# Substitutions in a minibinder against an aspartate/homoserine dehydrogenase NAD-binding domain-containing protein

The binder covered a largely hydrophobic surface of strands and flanking helices, bordered by loops and charged side chains. This surface belonged to the target, a bacterial aspartate/homoserine dehydrogenase NAD-binding domain-containing protein. The 93-residue minibinder met it mainly with its second helix and fourth strand.

Target sequence: MPNDLFRVAVVGAGETGTPLLRKLLAAPFVELLGVADLDAEAPGMRLASHRGVKTTTDFQELARLGEQLDVLIDVTGVPAVRESLRKAMQETGNHHTVIVHEMVVQLMLSLLNGELVRLKHDTQDY

Starting binder: GIISVTLTGTVAGKPVVLDVYARPRPEDEDEDDEDRENLRRVTNYLKINGVEVPALGFDVYQLANNEERVKMLARFFFYFILFELEEQARRAQ

Structure prediction before any mutation:
Amino acid sequence: MPNDLFRVAVVGAGETGTPLLRKLLAAPFVELLGVADLDAEAPGMRLASHRGVKTTTDFQELARLGEQLDVLIDVTGVPAVRESLRKAMQETGNHHTVIVHEMVVQLMLSLLNGELVRLKHDTQDY
Amino acid sequence: GIISVTLTGTVAGKPVVLDVYARPRPEDEDEDDEDRENLRRVTNYLKINGVEVPALGFDVYQLANNEERVKMLARFFFYFILFELEEQARRAQ
């Protein structure tokens, strides 16, 4: 859709999150509003900063963007981060933003790389 | 009711179909329930060309009874799928 622009933020910018950030930065339908990692020198933090995208070491700053965000992607794999983001959405009454975790995004990208058949076999575990 | 969104398109002559499916949340469920077993038991899912992508890794209660979130998520994933398939087609040339 030529008029659709998705406003996205990402929590987690280490080596696991950096490939996702590259795809988001390349996507013409994505406006990346911010990237958070506790390590200001994480690879994805440096990548985002080089591209002029806001970076922060406090992921709650991203949650405070509120309903300006369409999608908030948590790639940390840390249960405490997941819990904190869920609570932030509840406490602010945010009924718009969707939180997406890394496993869903990585699975989607793996399927698109032509591995749909292998995923089926993996779940059956021959 | 059940919320279902189907998006269709074509990339490099191949059809792409995305289905997003969300079930109503029972009224008696605690909205603070973060049990991973609950995430695995919920039938909210994505299908890409008929292949089901499990609803692992997102808060399935966000989608229950919220058609606008389901539509937004479906559009977001659909744009990513089309974009990635266009890139794959370009690399194959």

All structures and effects on binding were computed, not measured. In each round, a script made substitutions in the parent, the best design up to that point.

## Round 1

The substitution G57→A added a methyl group in the binder's fourth strand, where glycine formed a backbone hydrogen bond with target H101. The mutant showed diminished predicted binding and was discarded. A57 rested against target V104, but the hydrogen bond was gone, as was the contact of binder Q62 with target V98. The methyl group may have kept the backbones apart.

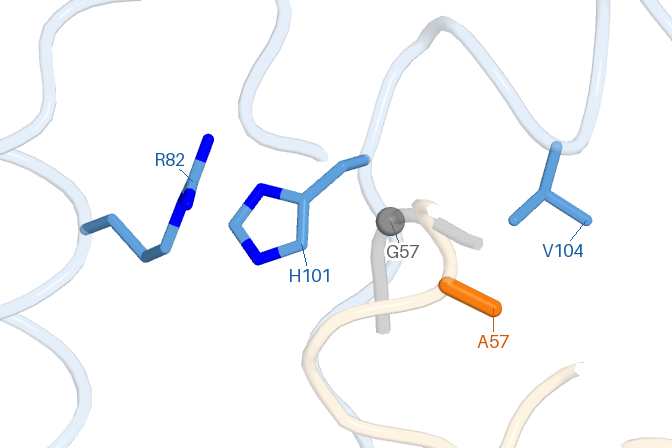
G57→A, with the old side chain in gray, the new one in orange, and target R82, H101 and V104 in blue. Each close-up shows one of several predicted models, with close polar atoms joined by dashes; the discussion ignores those that don't recur across predictions.

## Round 2

E34→Y and R91→S altered the binder's first and second helices, at positions without lasting target contacts. With both in place, affinity was expected to hold steady, and the parent was retained. Neither new residue engaged the target, although binder Q62 lost its packing against target V98.

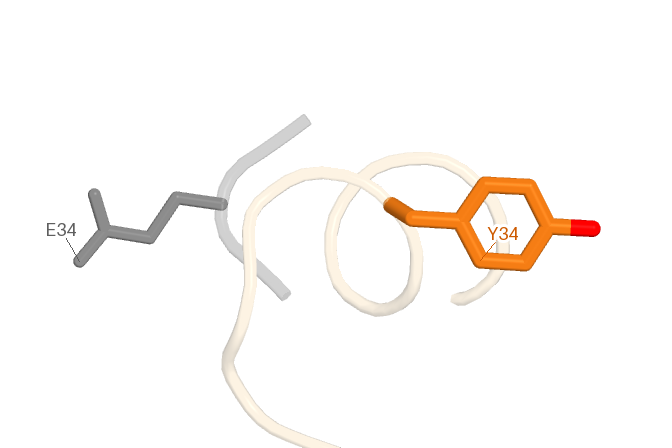
E34→Y, with the old binder overlaid on the new pose and no target residue near enough to draw.

## Round 3

R75→M and I81→R both lay in the binder's second helix. R75 had formed a salt bridge with target D4 and leaned on target F6, while I81 had touched target M108. As a result of the pair, predicted affinity decreased sharply, and no reliable complex was obtained. Losing the salt bridge or placing a charge beside methionine could each have been responsible.

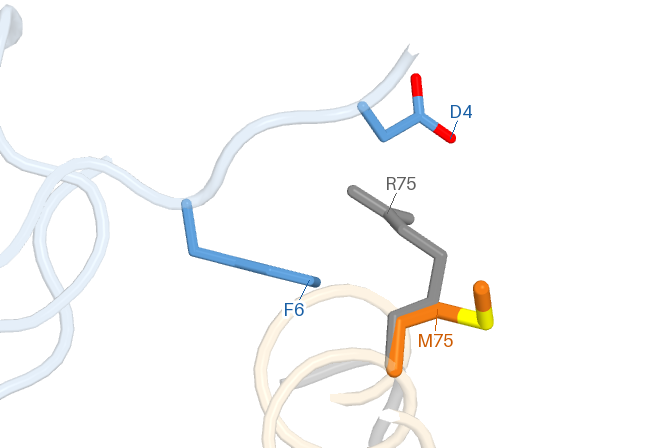
R75→M beside target D4 and F6.

## Round 4

E34→N replaced an acid with an amide in the binder's first helix, outside the interface. Predicted binding was preserved in the mutant, and the parent stayed. Like tyrosine before it, asparagine found no stable partner, suggesting a tolerant position.

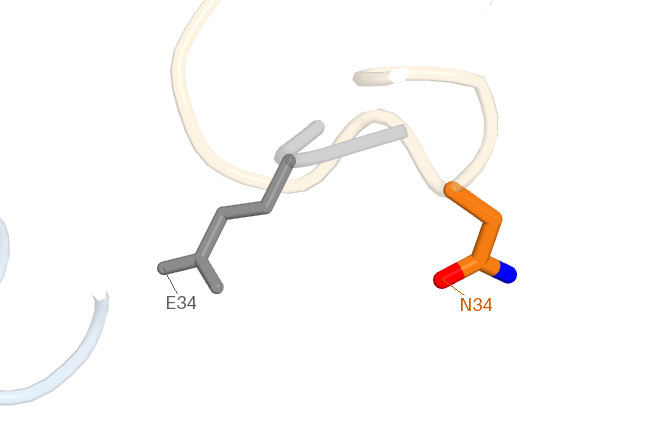
E34→N, with the old binder overlaid on the new pose and no target residue within drawing range.

## Round 5

E31→R, in a binder loop clear of the target, accompanied R75→K and F76→N in the second helix. R75 had engaged target D4 and F6, and F76 had covered target F6, V8 and V71. A binder carrying all three was predicted to lose much of its affinity, and it could not be placed with confidence. Since lysine kept the positive charge, removal of the aromatic ring from hydrophobic strand residues seemed the likeliest cause, though it was not isolated.

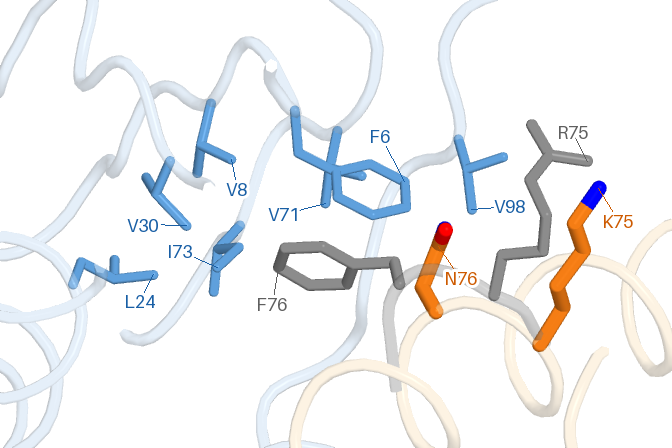
F76→N and R75→K among target residues including F6, V8, V71 and V98.

## Round 6

Y79→N shortened a second-helix binder residue that hydrogen-bonded to target D4 and lay against target D4, F6 and F29. As a result, predicted affinity increased, and the variant became the parent. N79 kept the same partners, while binder V53 lost contact with target L107 and binder N66 lost its hydrogen bond to target H95. A compact amide may have suited this partly polar edge, but the contacts alone did not explain the gain.

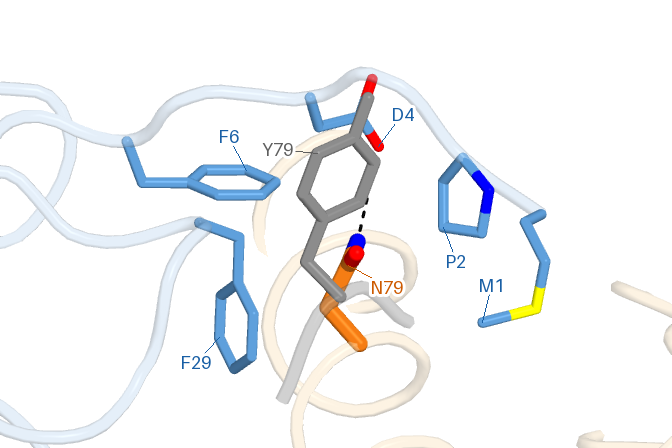
Y79→N with target M1, P2, D4, F6 and F29.

## Round 7

G50→L introduced a side chain at a binder loop position with no persistent target contact. The mutant's predicted binding was greatly diminished, and its placement was uncertain. Glycine permits backbone angles unfavorable to leucine, so the loop may have been distorted.

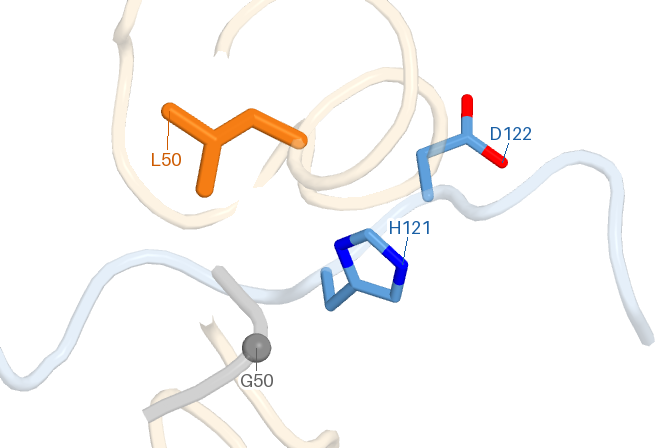
G50→L overlaid on the parent's pose, near target H121 and D122.

## Round 8

V51→K, at a noncontacting position in the binder's fourth strand, was combined with R69→V and F83→D in the second helix. R69 had hydrogen-bonded to the target backbone at N94 and T97 and touched target H95 and V98; F83 had covered target A26 through F29. With these substitutions, affinity was expected to fall steeply, and no dependable pose emerged. Aspartate was plausibly a poor match for that nonpolar patch, but the effects could not be separated.

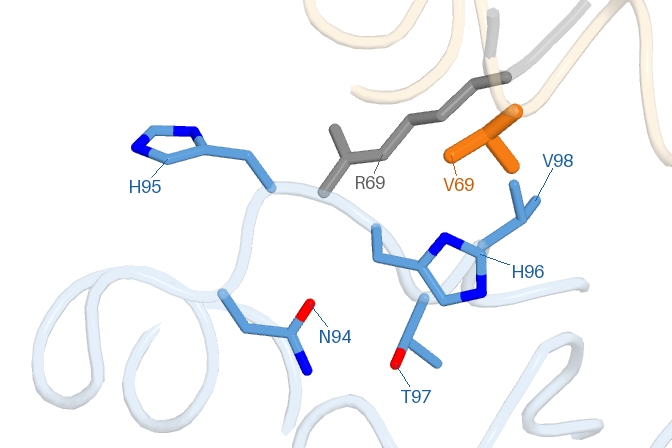
R69→V overlaid on the parent's pose, beside target N94 through V98.

## Round 9

Q62→M changed a binder loop residue that touched target I99 and hydrogen-bonded to its backbone. Predicted affinity held after the change, which was not carried forward. The binder shifted, M62 met target M89, and binder L56 left target L107. New hydrophobic packing may have offset the lost contacts.

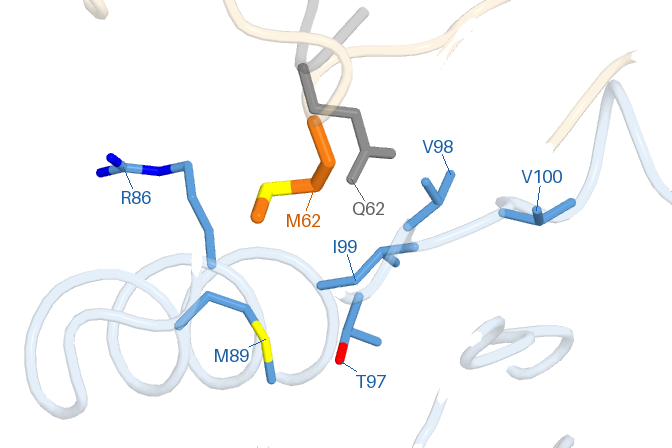
Q62→M with target R86, M89 and T97 through V100.

## Round 10

R69→I removed the binder arginine that bonded to the backbone of target N94 and T97 and lay along target H95 and V98. Modelled binding was diminished in this mutant. In a shifted pose, I69 touched target H96, and binder Q62 lost its hold on target I99. Isoleucine's side chain cannot donate hydrogen bonds, which probably mattered in this parent.

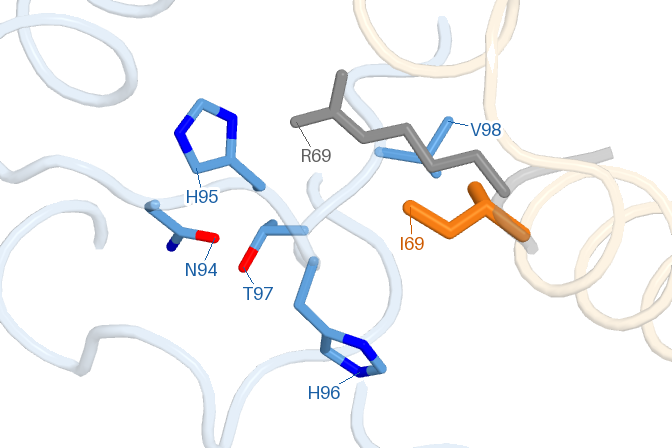
R69→I next to target N94 through V98.

## Round 11

R75→G, N79→W and E84→F all altered the binder's second helix. R75 and E84 had formed salt bridges with target D4 and K23, respectively, and N79 had contacted target D4, F6 and F29. For a binder bearing this set, affinity was predicted to fall markedly, with no trustworthy pose. Lost charge pairs, a helix loosened by glycine and crowding by tryptophan were all possible causes.

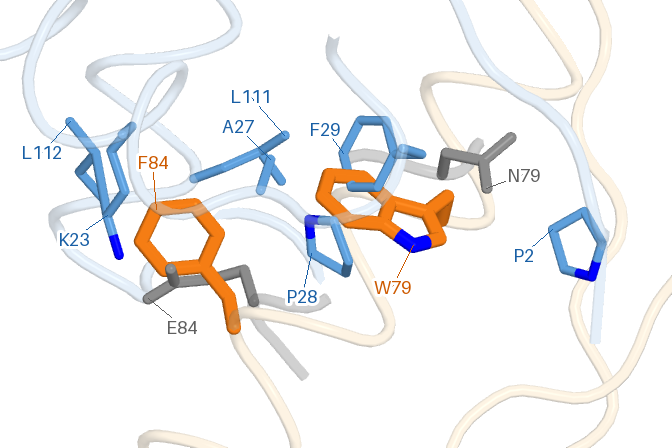
N79→W and E84→F overlaid on the parent's pose, near target residues including K23, F29 and L112.

## Round 12

L46→K lay in the binder's third strand, and R69→H and F80→K in its second helix. L46 had touched target L107, R69 had bonded to target N94 and T97, and F80 had nestled among target L24, F29, V30 and M108. The combination brought a large decrease in computed affinity and left the binding geometry unresolved. Lysines at hydrophobic sites likely contributed, because burying a charge is costly.

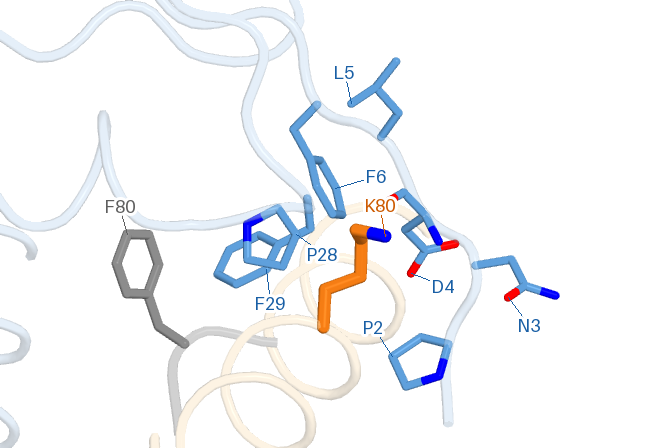
F80→K overlaid on the parent's pose, with target residues including D4, F6, P28 and F29.

## Round 13

P54→L changed a noncontacting residue in the binder's fourth strand, and F80→W enlarged the ring facing target L24, F29, V30 and M108. The mutant showed enhanced predicted binding and became the parent. The pose shifted, with W80 contacting target L20, L24, F29, V105 and M108, while L54 only grazed target L107. Binder I48 and V51 reached target L111, and binder V53 replaced L56 against target L107. The larger indole may have filled the space between the target's helices better, although removing a strand proline could also have helped.

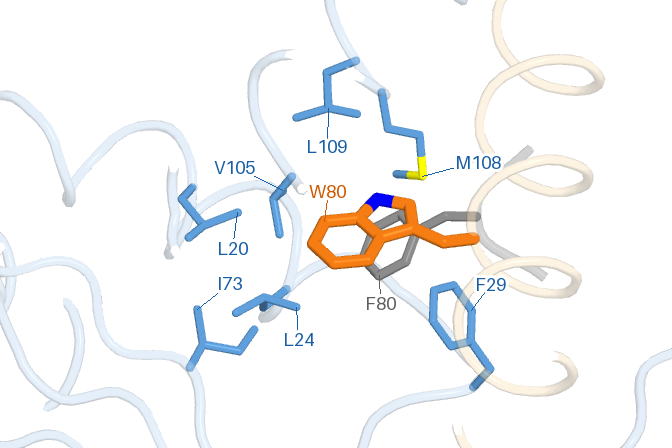
F80→W amid target residues including L20, L24, F29, V105 and M108.

## Round 14

R69→G and Q88→L affected opposite ends of the binder's second helix. R69 had hydrogen-bonded to the backbone of target N94, H95 and T97, and Q88 to target N113 and the backbone of target L112. With both present, affinity was expected to drop substantially. The binder moved, G69 scarcely reached target V98, and L88 had no stable partner. Binder I48 and V51 also left target L111. Losing polar anchors at both ends probably unsettled the helix.

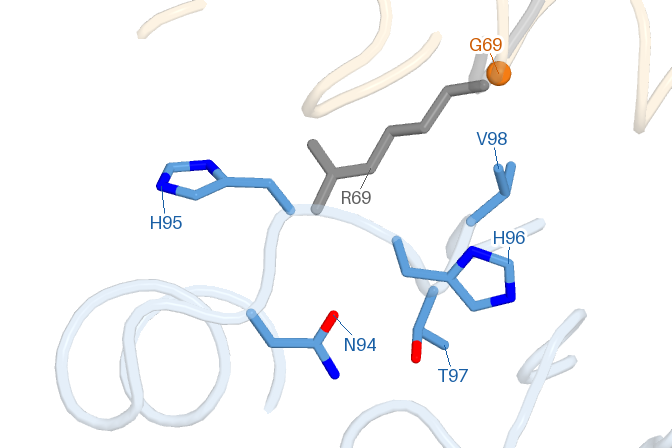
R69→G facing target N94 through V98.

## Round 15

D30→N, in a binder loop, and L39→Q, in the third strand, replaced residues without sustained target contacts. As a result, predicted affinity decreased greatly. Neither new residue engaged the target, yet binder I48 lost target L112 and binder V53 lost target M108. The contacts did not account for so large an effect; a polar residue at position 39 may have disturbed the binder's own fold.

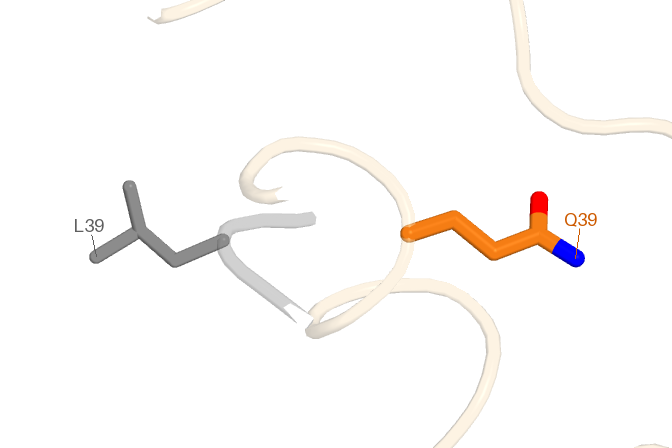
L39→Q, with the old binder overlaid on the new pose and no target residue close enough to show.

## Round 16

I2→V and E68→D, conservative changes at noncontacting binder positions, accompanied R69→T, which removed the arginine lying along target N94 through V98. The mutant's computed binding was diminished, and the parent was kept. T69 only brushed target H95, H96 and V98. Binder Q62 lost its contact with target V98 and its hydrogen bond to target I99, and binder V53 left target M108. Threonine was probably too short to replace the arginine's bonds, and nothing evident compensated.

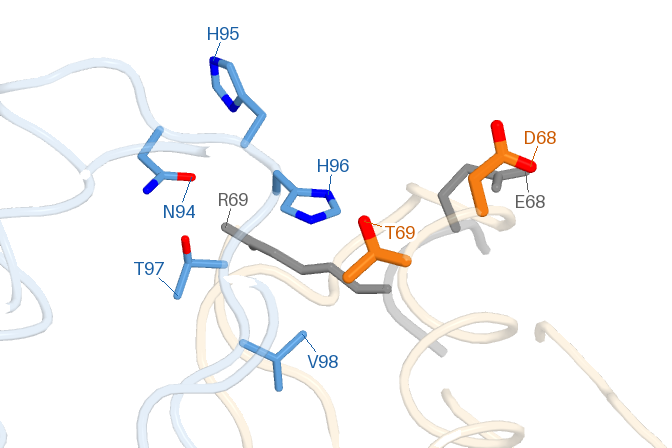
R69→T and E68→D near target N94 through V98.

## Round 17

D59→Q altered a fourth-strand binder residue touching target R86, and M72→F a second-helix residue seated against target F6, D70, V71 and V98. A binder with this pair was predicted to have far lower affinity, and no convincing complex formed. A rigid ring may not have fitted where flexible methionine did, though removing an acid near the target's arginine could also have contributed.

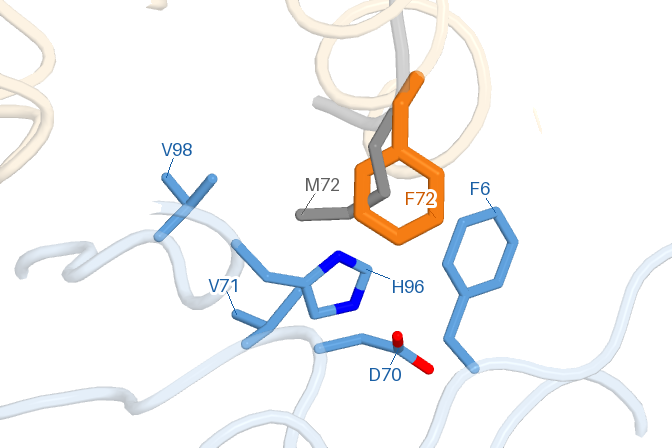
M72→F with target F6, D70, V71, H96 and V98.

## Round 18

N49→D, at a binder loop position without target contacts, was combined with V51→K and R69→T. V51 had touched target L111, and R69 had bonded to the backbone of target N94, H95 and T97. As a result of the three, predicted affinity increased, and all were carried forward.

D49 and K51 made no lasting contacts, and T69 only skimmed target H96. The pose shifted, however: binder Y61 packed against target I99 and formed a backbone hydrogen bond with it, and binder L56 regained target L107. Binder I48 left target L111 and L112, and binder V53 left target L107. The new backbone pairing may have supplied the compensation missing in round 16, but no single substitution could be credited.

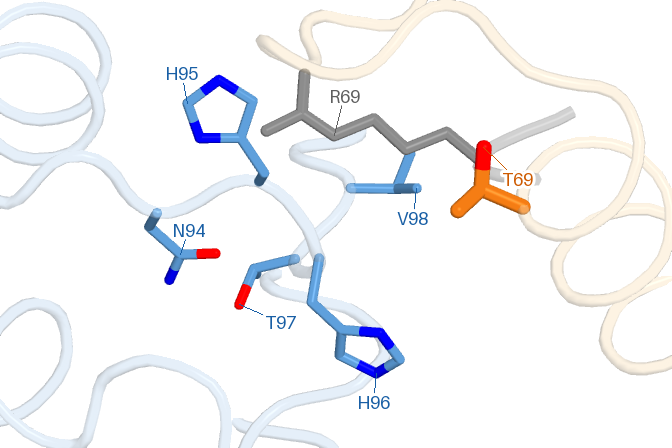
R69→T alongside target N94 through V98.

## Round 19

R23→Q and R25→K changed noncontacting residues in the binder's second strand and the following loop, while Q62→M changed one resting on target V98. Predicted binding was enhanced in the mutant, which replaced the parent. Q23 and K25 remained off the interface, and M62 still touched target V98. Binder L54 gained contact with target L111 as binder E84 lost it. Unlike in round 9, the glutamine had no hydrogen bond to give up, so a nonpolar side chain may have been more useful, although its effect was not isolated.

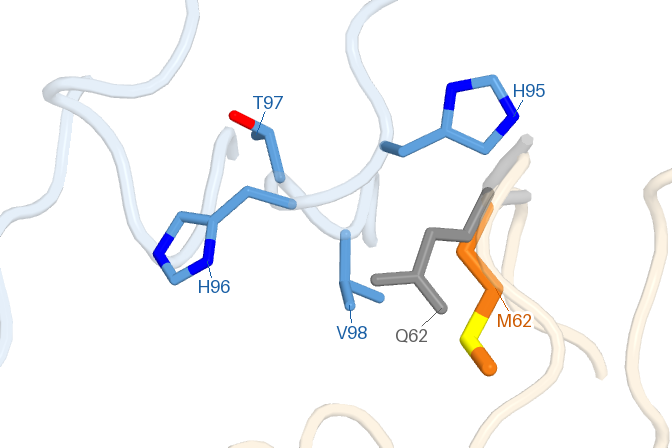
Q62→M beside target H95 through V98.

## The final design and the target's preferences

The round 19 design was the best overall, with predicted binding far better than that of the starting binder. It carried R23→Q, R25→K, N49→D, V51→K, P54→L, Q62→M, R69→T, Y79→N and F80→W.

Final binder: GIISVTLTGTVAGKPVVLDVYAQPKPEDEDEDDEDRENLRRVTNYLKIDGKEVLALGFDVYMLANNEETVKMLARFFFNWILFELEEQARRAQ

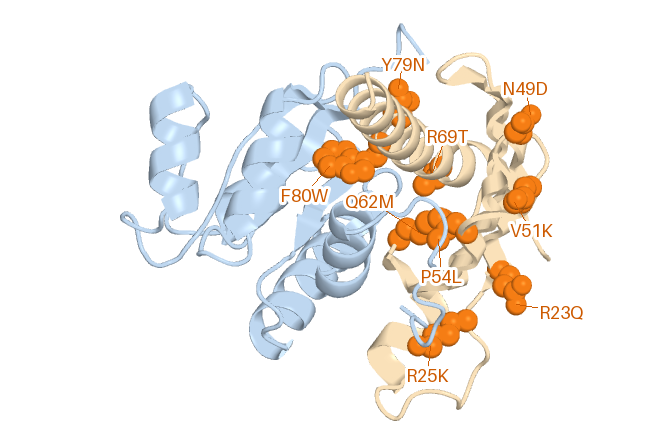
The final complex, with the target in pale blue, the binder in pale orange, and side chains that differ from the start as orange spheres.

The predictions favored a binder helix with a broad hydrophobic face. Flexible M72 and aromatic F76 covered the strands around target F6, F77 met target M108, and F83 lay over target A26 through F29. A large aromatic at binder position 80 suited the site lined by target L20, L24, F29 and M108. Polar binder residues bordered this face: the small amide N79 bonded to target D4, acidic E84 paired with target K23, and Q88 bonded to the backbone of target L112.

Beside the helix, the predictions favored hydrogen bonds to the target backbone between N94 and I99. These came from binder R69 and Q62 or, after the pose shifted, from the backbone of binder Y61, with nonpolar V60 and M62 against target V98.

The predictions disfavored shortening binder R69 without a replacement anchor, as well as combinations that put charged or polar residues on the hydrophobic face, replaced R75 or put a ring at position 72. Replacing binder G50 or G57 was also costly, as was the D30→N and L39→Q pair, so even positions away from the target could not be assumed free to change.